The target is the bacterial HTH-type transcriptional activator HxlR.

Target sequence: MIRRCDVKEVGGKSYRCFFELTMQVIGGKWKPVILYHLSQEKVLRFGALKKSLYGITQRMLTKQLRELEADRIVTRTVFNEVPPKVEYSLTELGESLIPIFLEMKKWGIRYEECIAGEVITGDTYESVDDPE

Starting binder: GDEDVDYDLVSELAVATLTDDELDEVFAVEEAEGPGAAVRAVRRHLRKKNPELADMIRYFRRRQ

Folding the sequences together gives this model.
Amino acid sequence: MIRRCDVKEVGGKSYRCFFELTMQVIGGKWKPVILYHLSQEKVLRFGALKKSLYGITQRMLTKQLRELEADRIVTRTVFNEVPPKVEYSLTELGESLIPIFLEMKKWGIRYEECIAGEVITGDTYESVDDPE
Amino acid sequence: GDEDVDYDLVSELAVATLTDDELDEVFAVEEAEGPGAAVRAVRRHLRKKNPELADMIRYFRRRQ
Repeated sequence: MIRRCDVKEVGGKSYRCFFELTMQVIGGKWKPVILYHLSQEKVLRFGALKKSLYGITQRMLTKQLRELEADRIVTRTVFNEVPPKVEYSLTELGESLIPIFLEMKKWGIRYEECIAGEVITGDTYESVDDPE
Repeated sequence: GDEDVDYDLVSELAVATLTDDELDEVFAVEEAEGPGAAVRAVRRHLRKKNPELADMIRYFRRRQ
């Protein structure tokens, strides 16, 4: 028997390994940061998300949220009041990503420490001759 | 005037009420022509769906 390619498909996504699948769902410039903020704030309105994401356009934020909703990571809830409002929150599946985002943050802190040459991580460390 | 309309409030309304295609147009207009043009685009789309909400946009102003 001969198999040319071990490509899997789920939800309209094609992938060879699960890391690729994960990156298709949550990867990119904005999605991990959007999801991190939602994990910290539980529920956010569109404007609050935009303010927390320096440099994102409204068009790009809308696109990112649509994709996350379509992938069942984010819930969009419309409240029928006057004027109506919309809120975004994580689904149960989206909440399962929280430990991953915490580890990504820890790594970012370590990276910044390494590059800057200073102790600026969440792991507080001060020398005996603490700087000025 | 329309220059006093708070686009952040209008964009919140647009996200809650417009279709994806309508939103794409509004935000493209914002990028090309600025927020004043985007407010007019939101009002235009809402007028067809909910004239009362469209009329409310003129009251979406920054607090003084």

Every structure and outcome here is computed, and no binding has been measured.

Trial 1. How does the starting binder respond to E12R/D20N?

Prediction: The modelled interface deteriorates sharply. Binder Glu12, in helix 1, had formed a salt bridge with target Arg45 and a hydrogen bond to the Gly47 backbone, while binder Asp20, in helix 2, paired with target Arg66. The variant cannot be placed reliably, plausibly because two acids facing arginines are gone and one is replaced by a repelling charge.

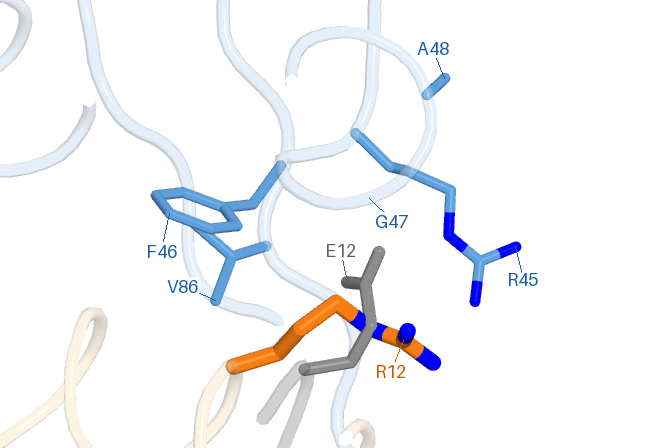
E12R is shown with target Arg45, Phe46, Gly47, Ala48 and Val86, with the old side chain gray, the new one orange and the target's residues blue. Each close-up shows one of several predicted models, with close polar atoms joined by dashes; the text goes by what most predictions agree on, which may be fewer bonds.

Trial 2. What does E31M do to the starting binder?

Prediction: Predicted affinity is essentially unchanged, and the start remains the running best. Binder Glu31, in helix 2, gives up its salt bridge with target Arg59, which methionine only grazes. Binder Glu12 also loses its hydrogen bond to target Gly47. The Arg59 bridge seems dispensable in this design.

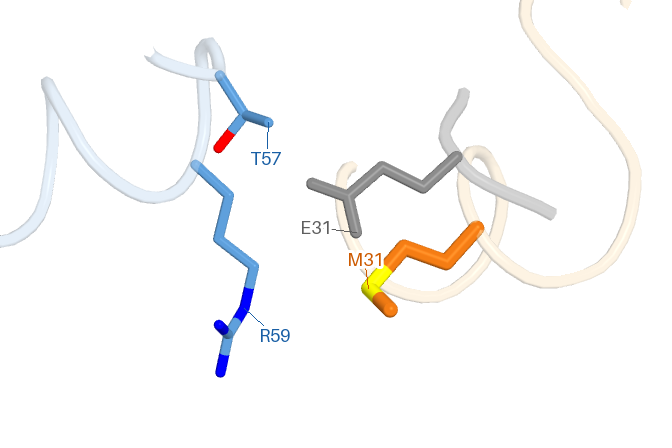
E31M is shown with target Thr57 and Arg59.

Trial 3. How does D24Y/F27H, in helix 2, compare with the start?

Prediction: It is far inferior by the score. Binder Asp24 had bridged to target Arg66, whereas tyrosine merely brushes target Arg59. Binder His27 keeps the phenylalanine's contacts with target Gln58, Arg59 and Thr62, but is smaller and more polar. Either the lost charge or the altered ring could be responsible.

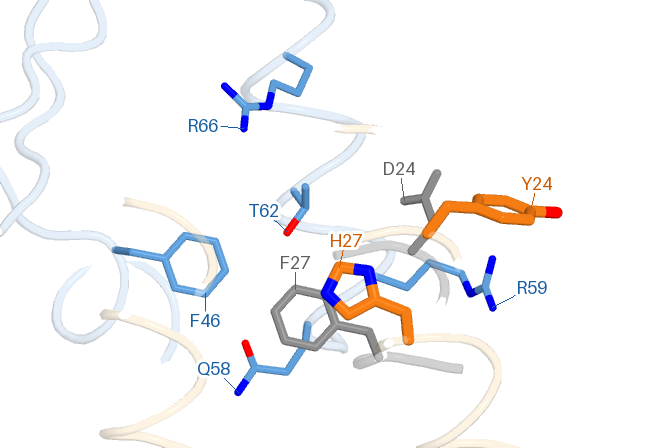
F27H and D24Y appear with target Phe46, Gln58, Arg59, Thr62 and Arg66.

Trial 4. What follows from Y7L, in helix 1 of the starting binder?

Prediction: Predicted affinity rises, and this becomes the running best. Binder Tyr7 rested against target Gln58, which leucine hardly reaches. Binder Glu30 now hydrogen-bonds to Gln58, while the backbone of binder Asp20 loses its bond to target Arg66. Removing the bulky ring may free the glutamine for a polar partner.

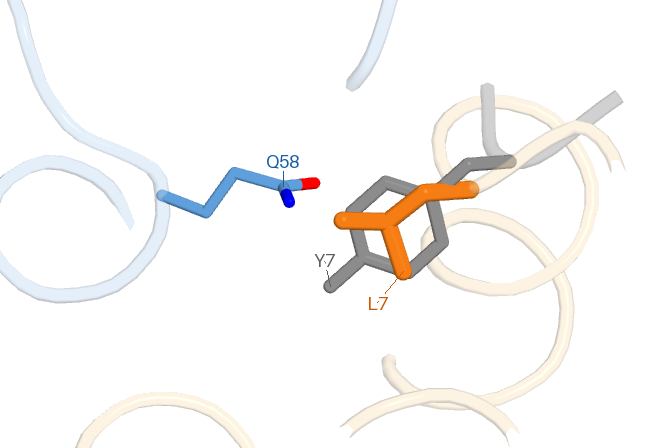
Y7L is shown with target Gln58.

Trial 5. With Y7L carried forward, what is the effect of S11L/E31S?

Prediction: The pair brings a predicted loss and is dropped. Binder Ser11, in helix 1, trades a hydrogen bond to target Gln58 for leucine packing, and binder Glu30 loses its bond to Gln58 too. Binder Ser31 gives up the glutamate's packing and salt bridge with target Arg59. Since Met31 was tolerated earlier, lost charge alone is an unconvincing explanation.

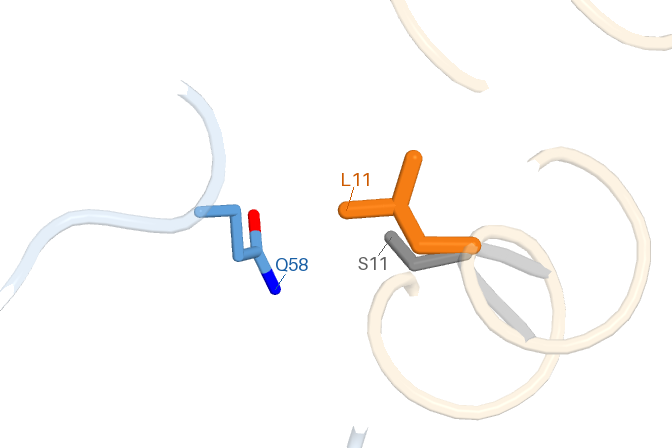
S11L is shown with target Gln58.

Trial 6. How does the running best take E12D/E30Q?

Prediction: Predicted affinity falls steeply. Binder Asp12 retains the salt bridge with target Arg45 and bonds to the backbone of Phe46 as well as Gly47. Binder Gln30, in helix 2, still hydrogen-bonds to target Gln58. Although binder Phe27 slips off target Thr62, other contacts appear, so the contacts do not explain a loss this large.

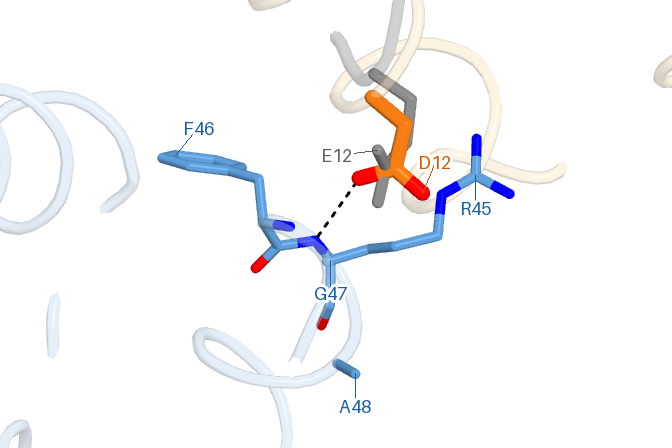
E12D appears with target Arg45, Phe46, Gly47 and Ala48.

Trial 7. What happens with T17S/F27E?

Prediction: This is a large predicted loss, with no dependable binding position. Binder Thr17, in helix 1, had only skimmed target Pro84, but binder Phe27 lay across target Gln58, Arg59 and Thr62. Exchanging that broad nonpolar surface for a carboxylate is the likelier cause, though the edits are not tested separately.

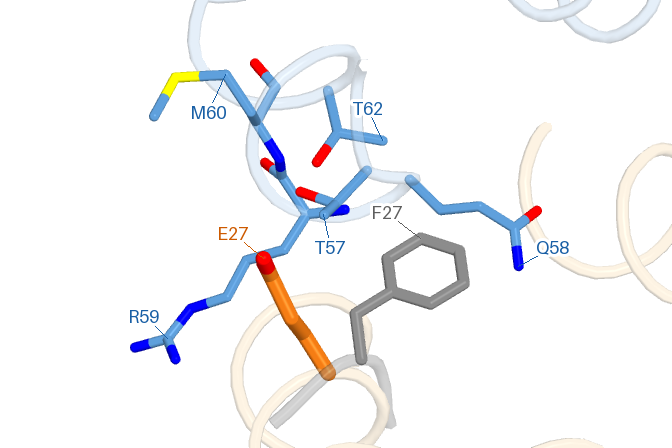
F27E is shown with target Thr57, Gln58, Arg59, Met60 and Thr62, with the variant laid onto the earlier design's pose.

Trial 8. Where does A16G/D20V leave the design?

Prediction: It ends up far inferior by the score, and its placement is uncertain. Binder Ala16, in helix 1, had nestled against target Pro84 and Lys85. Glycine removes that methyl group and tends to loosen helices, while valine cannot reproduce the salt bridge from binder Asp20 to target Arg66. Both may contribute.

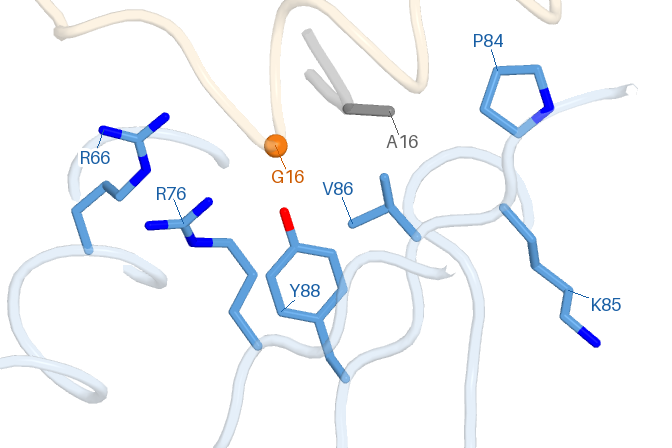
A16G is shown with target Arg66, Arg76, Pro84, Lys85, Val86 and Tyr88.

Trial 9. What comes of F27R/E31D?

Prediction: The modelled interface deteriorates badly, and no convincing arrangement emerges. Binder Phe27 and Glu31 had both leaned on target Arg59, the glutamate also pairing with its charge. Arg27 would put like charges together, and the shorter Asp31 might not reach its partner.

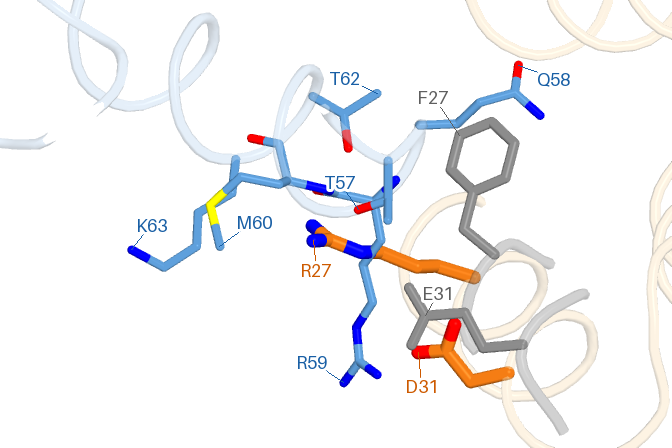
F27R and E31D appear with target Thr57, Gln58, Arg59, Met60, Thr62 and Lys63, with the variant laid onto the earlier design's pose.

Trial 10. How does L23A/D24L, in helix 2, fare?

Prediction: Predicted affinity decreases. Binder Leu23 had lightly touched target Arg66, and alanine makes no lasting contact. Binder Leu24 exchanges the aspartate's bridge with Arg66 for packing against target Arg59 and Thr62. Elsewhere, binder Ala16 leaves target Pro84 and binder Leu53 leaves Pro83, suggesting that the new packing comes at a cost to the hold on this loop.

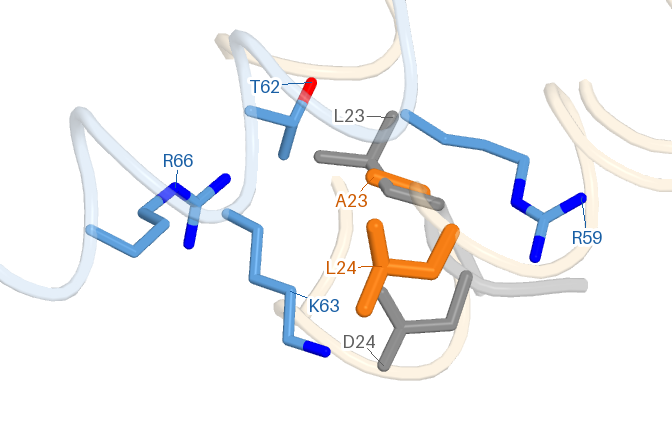
D24L and L23A are shown with target Arg59, Thr62, Lys63 and Arg66.

Trial 11. What is the result of A16V/M56A?

Prediction: Predicted affinity falls a long way, and the binder finds no clear seat. Binder Ala16 had met target Pro84 and Lys85, while binder Met56, in helix 4, covered target Val82 and Pro83. Branched valine may crowd one side of this loop as alanine uncovers the other.

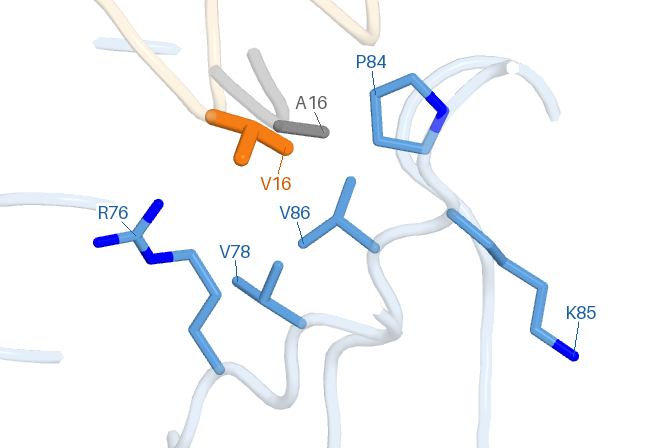
A16V is shown with target Arg76, Val78, Pro84, Lys85 and Val86.

Trial 12. How does L23F/E30K compare with the running best?

Prediction: A heavy predicted loss follows, without a trustworthy complex. Binder Leu23 had only grazed target Arg66, and binder Glu30 hydrogen-bonded to target Gln58. The larger ring might not fit, or lysine might be unwelcome near this arginine-rich surface.

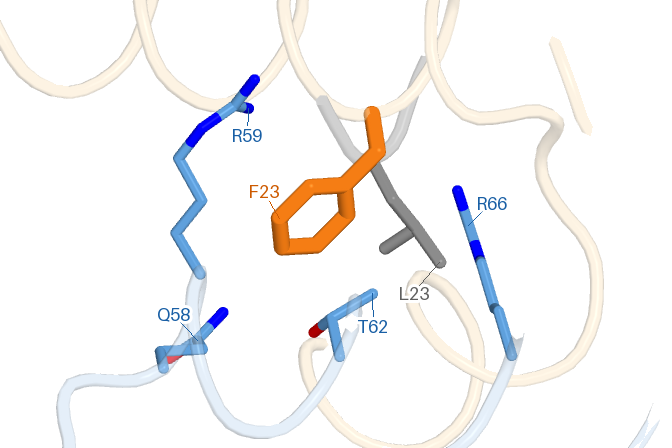
L23F appears with target Gln58, Arg59, Thr62 and Arg66.

Trial 13. What does T17W/F27Y do?

Prediction: The variant is much inferior by the score and cannot be positioned with confidence. Tryptophan adds considerable bulk where binder Thr17 just reached target Pro84. Tyrosine adds a hydroxyl to the binder ring that lay against target Gln58, Arg59 and Thr62. Either addition could disturb the fit.

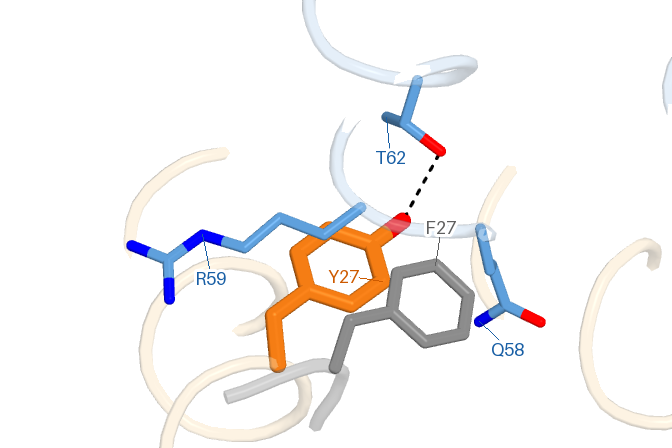
F27Y is shown with target Gln58, Arg59 and Thr62.

Trial 14. What is the effect of V15M/A16Y, in helix 1?

Prediction: Predicted affinity decreases greatly, and the binding position is unresolved. Binder Val15 had sat against target Phe46 and Val86, its backbone hydrogen-bonded to target Arg76, while binder Ala16 met target Pro84 and Lys85. Larger side chains here probably keep the helix from approaching so closely.

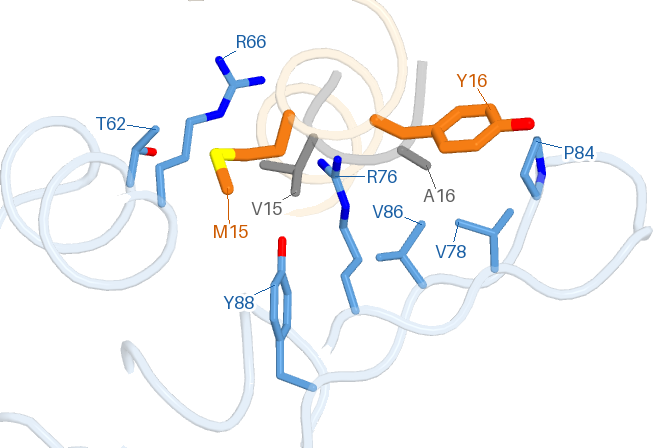
V15M and A16Y appear with target Thr62, Arg66, Arg76, Val78, Pro84, Val86 and Tyr88.

Trial 15. How does the design respond to S11I/D20Y?

Prediction: The modelled interface improves, making this the running best. Binder Ile11 replaces the serine's hydrogen bond to target Gln58 with packing against Gln58 and Phe46. Binder Tyr20 gives up the aspartate's salt bridge, lies along target Thr62 and Arg66, and hydrogen-bonds to Glu69.

Binder Asp21 takes over the pairing with target Arg66, while binder Asp24 and Glu31 lose their bridges and Glu30 its hydrogen bond. Broader packing seems to outweigh these losses, though neither edit can be credited alone.

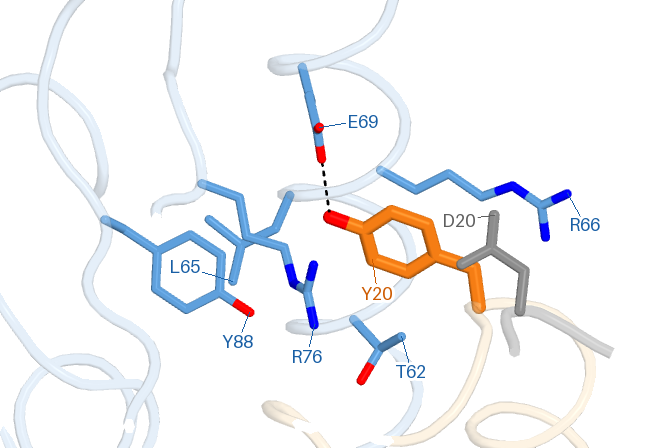
D20Y is shown with target Thr62, Leu65, Arg66, Glu69, Arg76 and Tyr88.

Trial 16. With Y7L/S11I/D20Y in place, what follows from V15T/F60I?

Prediction: The result is a predicted loss, and the edits are discarded. Binder Thr15 keeps the valine's contacts with target Phe46 and Arg76 but not Val86. In the binder's final loop, Ile60 loses the phenylalanine's contact with target Pro83, and binder Met56 lets go of Val82 and Pro83. The exposed loop may matter, as may a hydroxyl beside nonpolar Phe46.

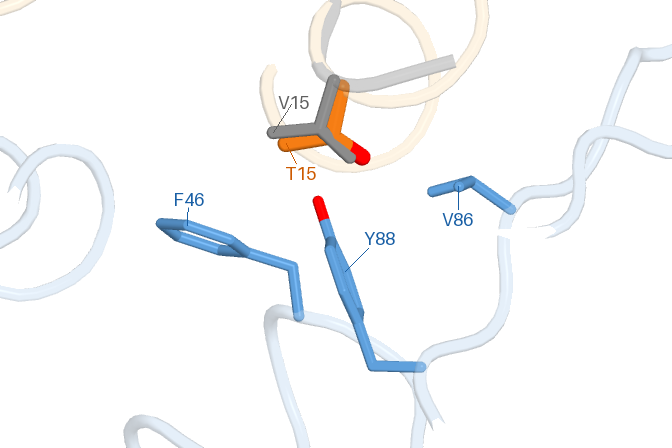
V15T is shown with target Phe46, Val86 and Tyr88.

Trial 17. How does V15A/V42I compare with the running best?

Prediction: It is superior by the score and becomes the running best. Binder Ala15 also loses target Val86 while keeping Phe46 and the backbone bond to Arg76, so the Val86 contact from this position appears unnecessary. Binder position 42, in helix 3, has no persistent target contact before or after.

Binder Thr17 now rests on target Pro84, and binder Tyr20 gains packing with Glu69, though it and Phe27 leave Thr62. Alanine may let the helix settle closer, or isoleucine may help from within the binder.

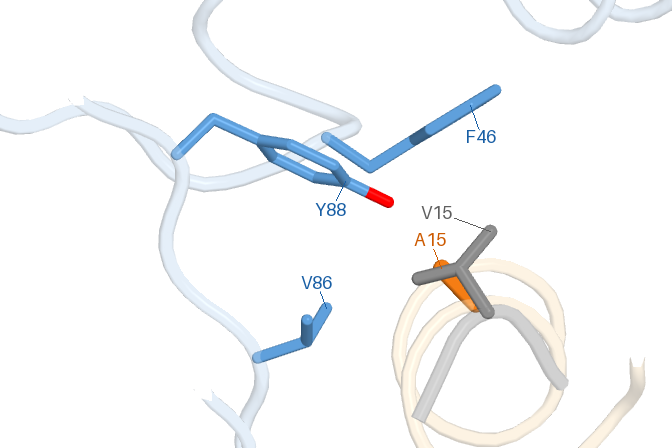
V15A is shown with target Phe46, Val86 and Tyr88.

Trial 18. With V15A/V42I also carried forward, what does Y20D/M56E do?

Prediction: Predicted affinity falls sharply. Binder Asp20 regains its bridge with target Arg66 but forfeits the tyrosine's packing against Leu65, Arg66 and Glu69, and its hydrogen bond to Glu69. Binder Glu56 only brushes target Val82, whereas methionine covered Pro83. The binder shifts, taking its Ala15 off target Phe46 and its Ala16 off Pro84. The restored bridge apparently cannot offset the lost packing.

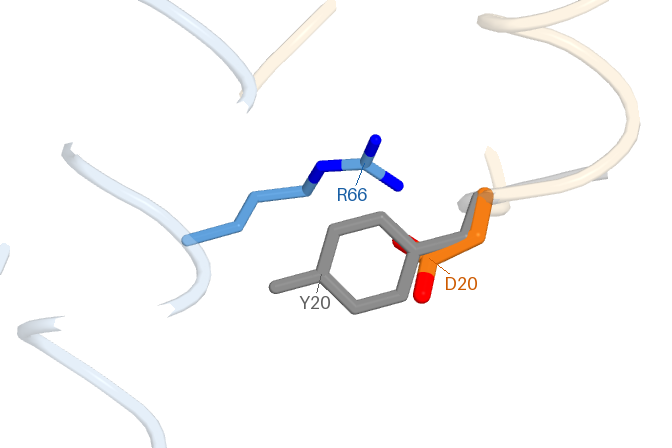
Y20D is shown with target Arg66, with the old binder laid onto the new pose.

Trial 19. What happens when the running best receives A15F?

Prediction: The modelled interface deteriorates severely. Binder Phe15 keeps the alanine's contacts with target Phe46 and Arg76 and also reaches Thr62 and Tyr88. However, binder Ala16 loses target Val86, Thr17 loses Pro84, and Tyr20 loses Leu65 while gaining Thr62 and Tyr88. This lone edit suggests that a large ring here pushes its neighbors out of their preferred places.

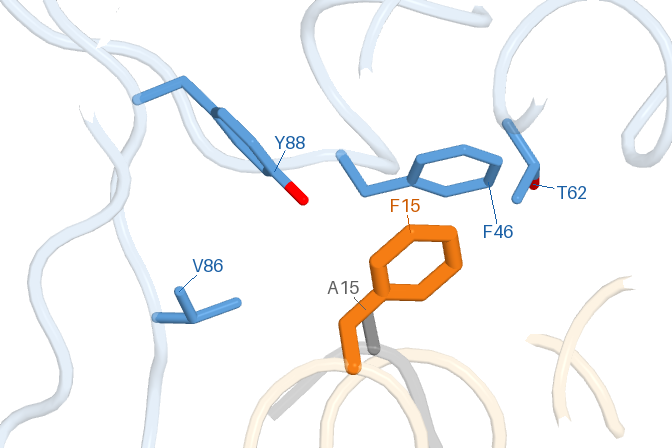
A15F appears with target Phe46, Thr62, Val86 and Tyr88.

The overall best is the design from trial 17, carrying Y7L/S11I/V15A/D20Y/V42I. It is far superior to the start by the score, and its interface is predicted with confidence.

Final binder: GDEDVDLDLVIELAAATLTYDELDEVFAVEEAEGPGAAVRAIRRHLRKKNPELADMIRYFRRRQ

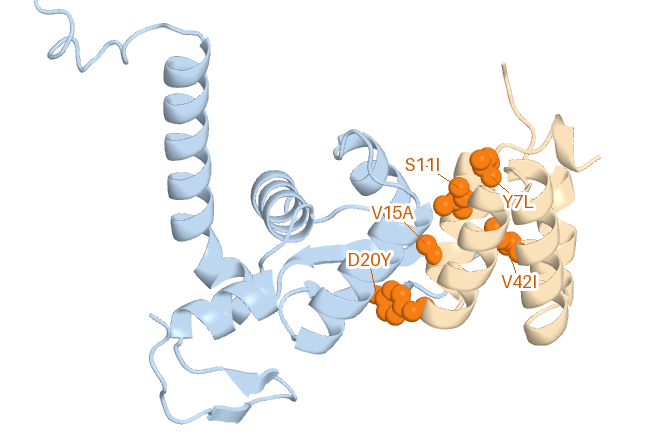
The whole final complex is shown with the target pale blue, the binder pale orange and the side chains that differ from the start as orange spheres.

On binder helix 1, the predictions favor leucine over tyrosine at 7, isoleucine at 11 against target Phe46 and Gln58, and glutamate at 12 for target Arg45 and the Gly47 backbone. Binder positions 15 and 16 do best small, with alanines facing target Phe46 and the stretch from Pro84 to Val86.

On helix 2, they favor tyrosine at 20, spanning target Leu65, Arg66 and Glu69, and phenylalanine at 27, against target Phe46, Gln58 and Arg59. Binder Asp21 and Asp24 supply negative charges for target Arg66 and Arg59, respectively. Nonpolar binder Leu53, Met56 and Phe60 cover target Pro83 and Pro84.

The predictions argue against bulk at binder positions 15 and 16, positive charges near the target's arginines, replacing binder Phe27, and uncovering the target's proline loop. Most of these preferences rest on paired edits, so the firmest are the benefit of Y7L and the cost of A15F, each tested alone.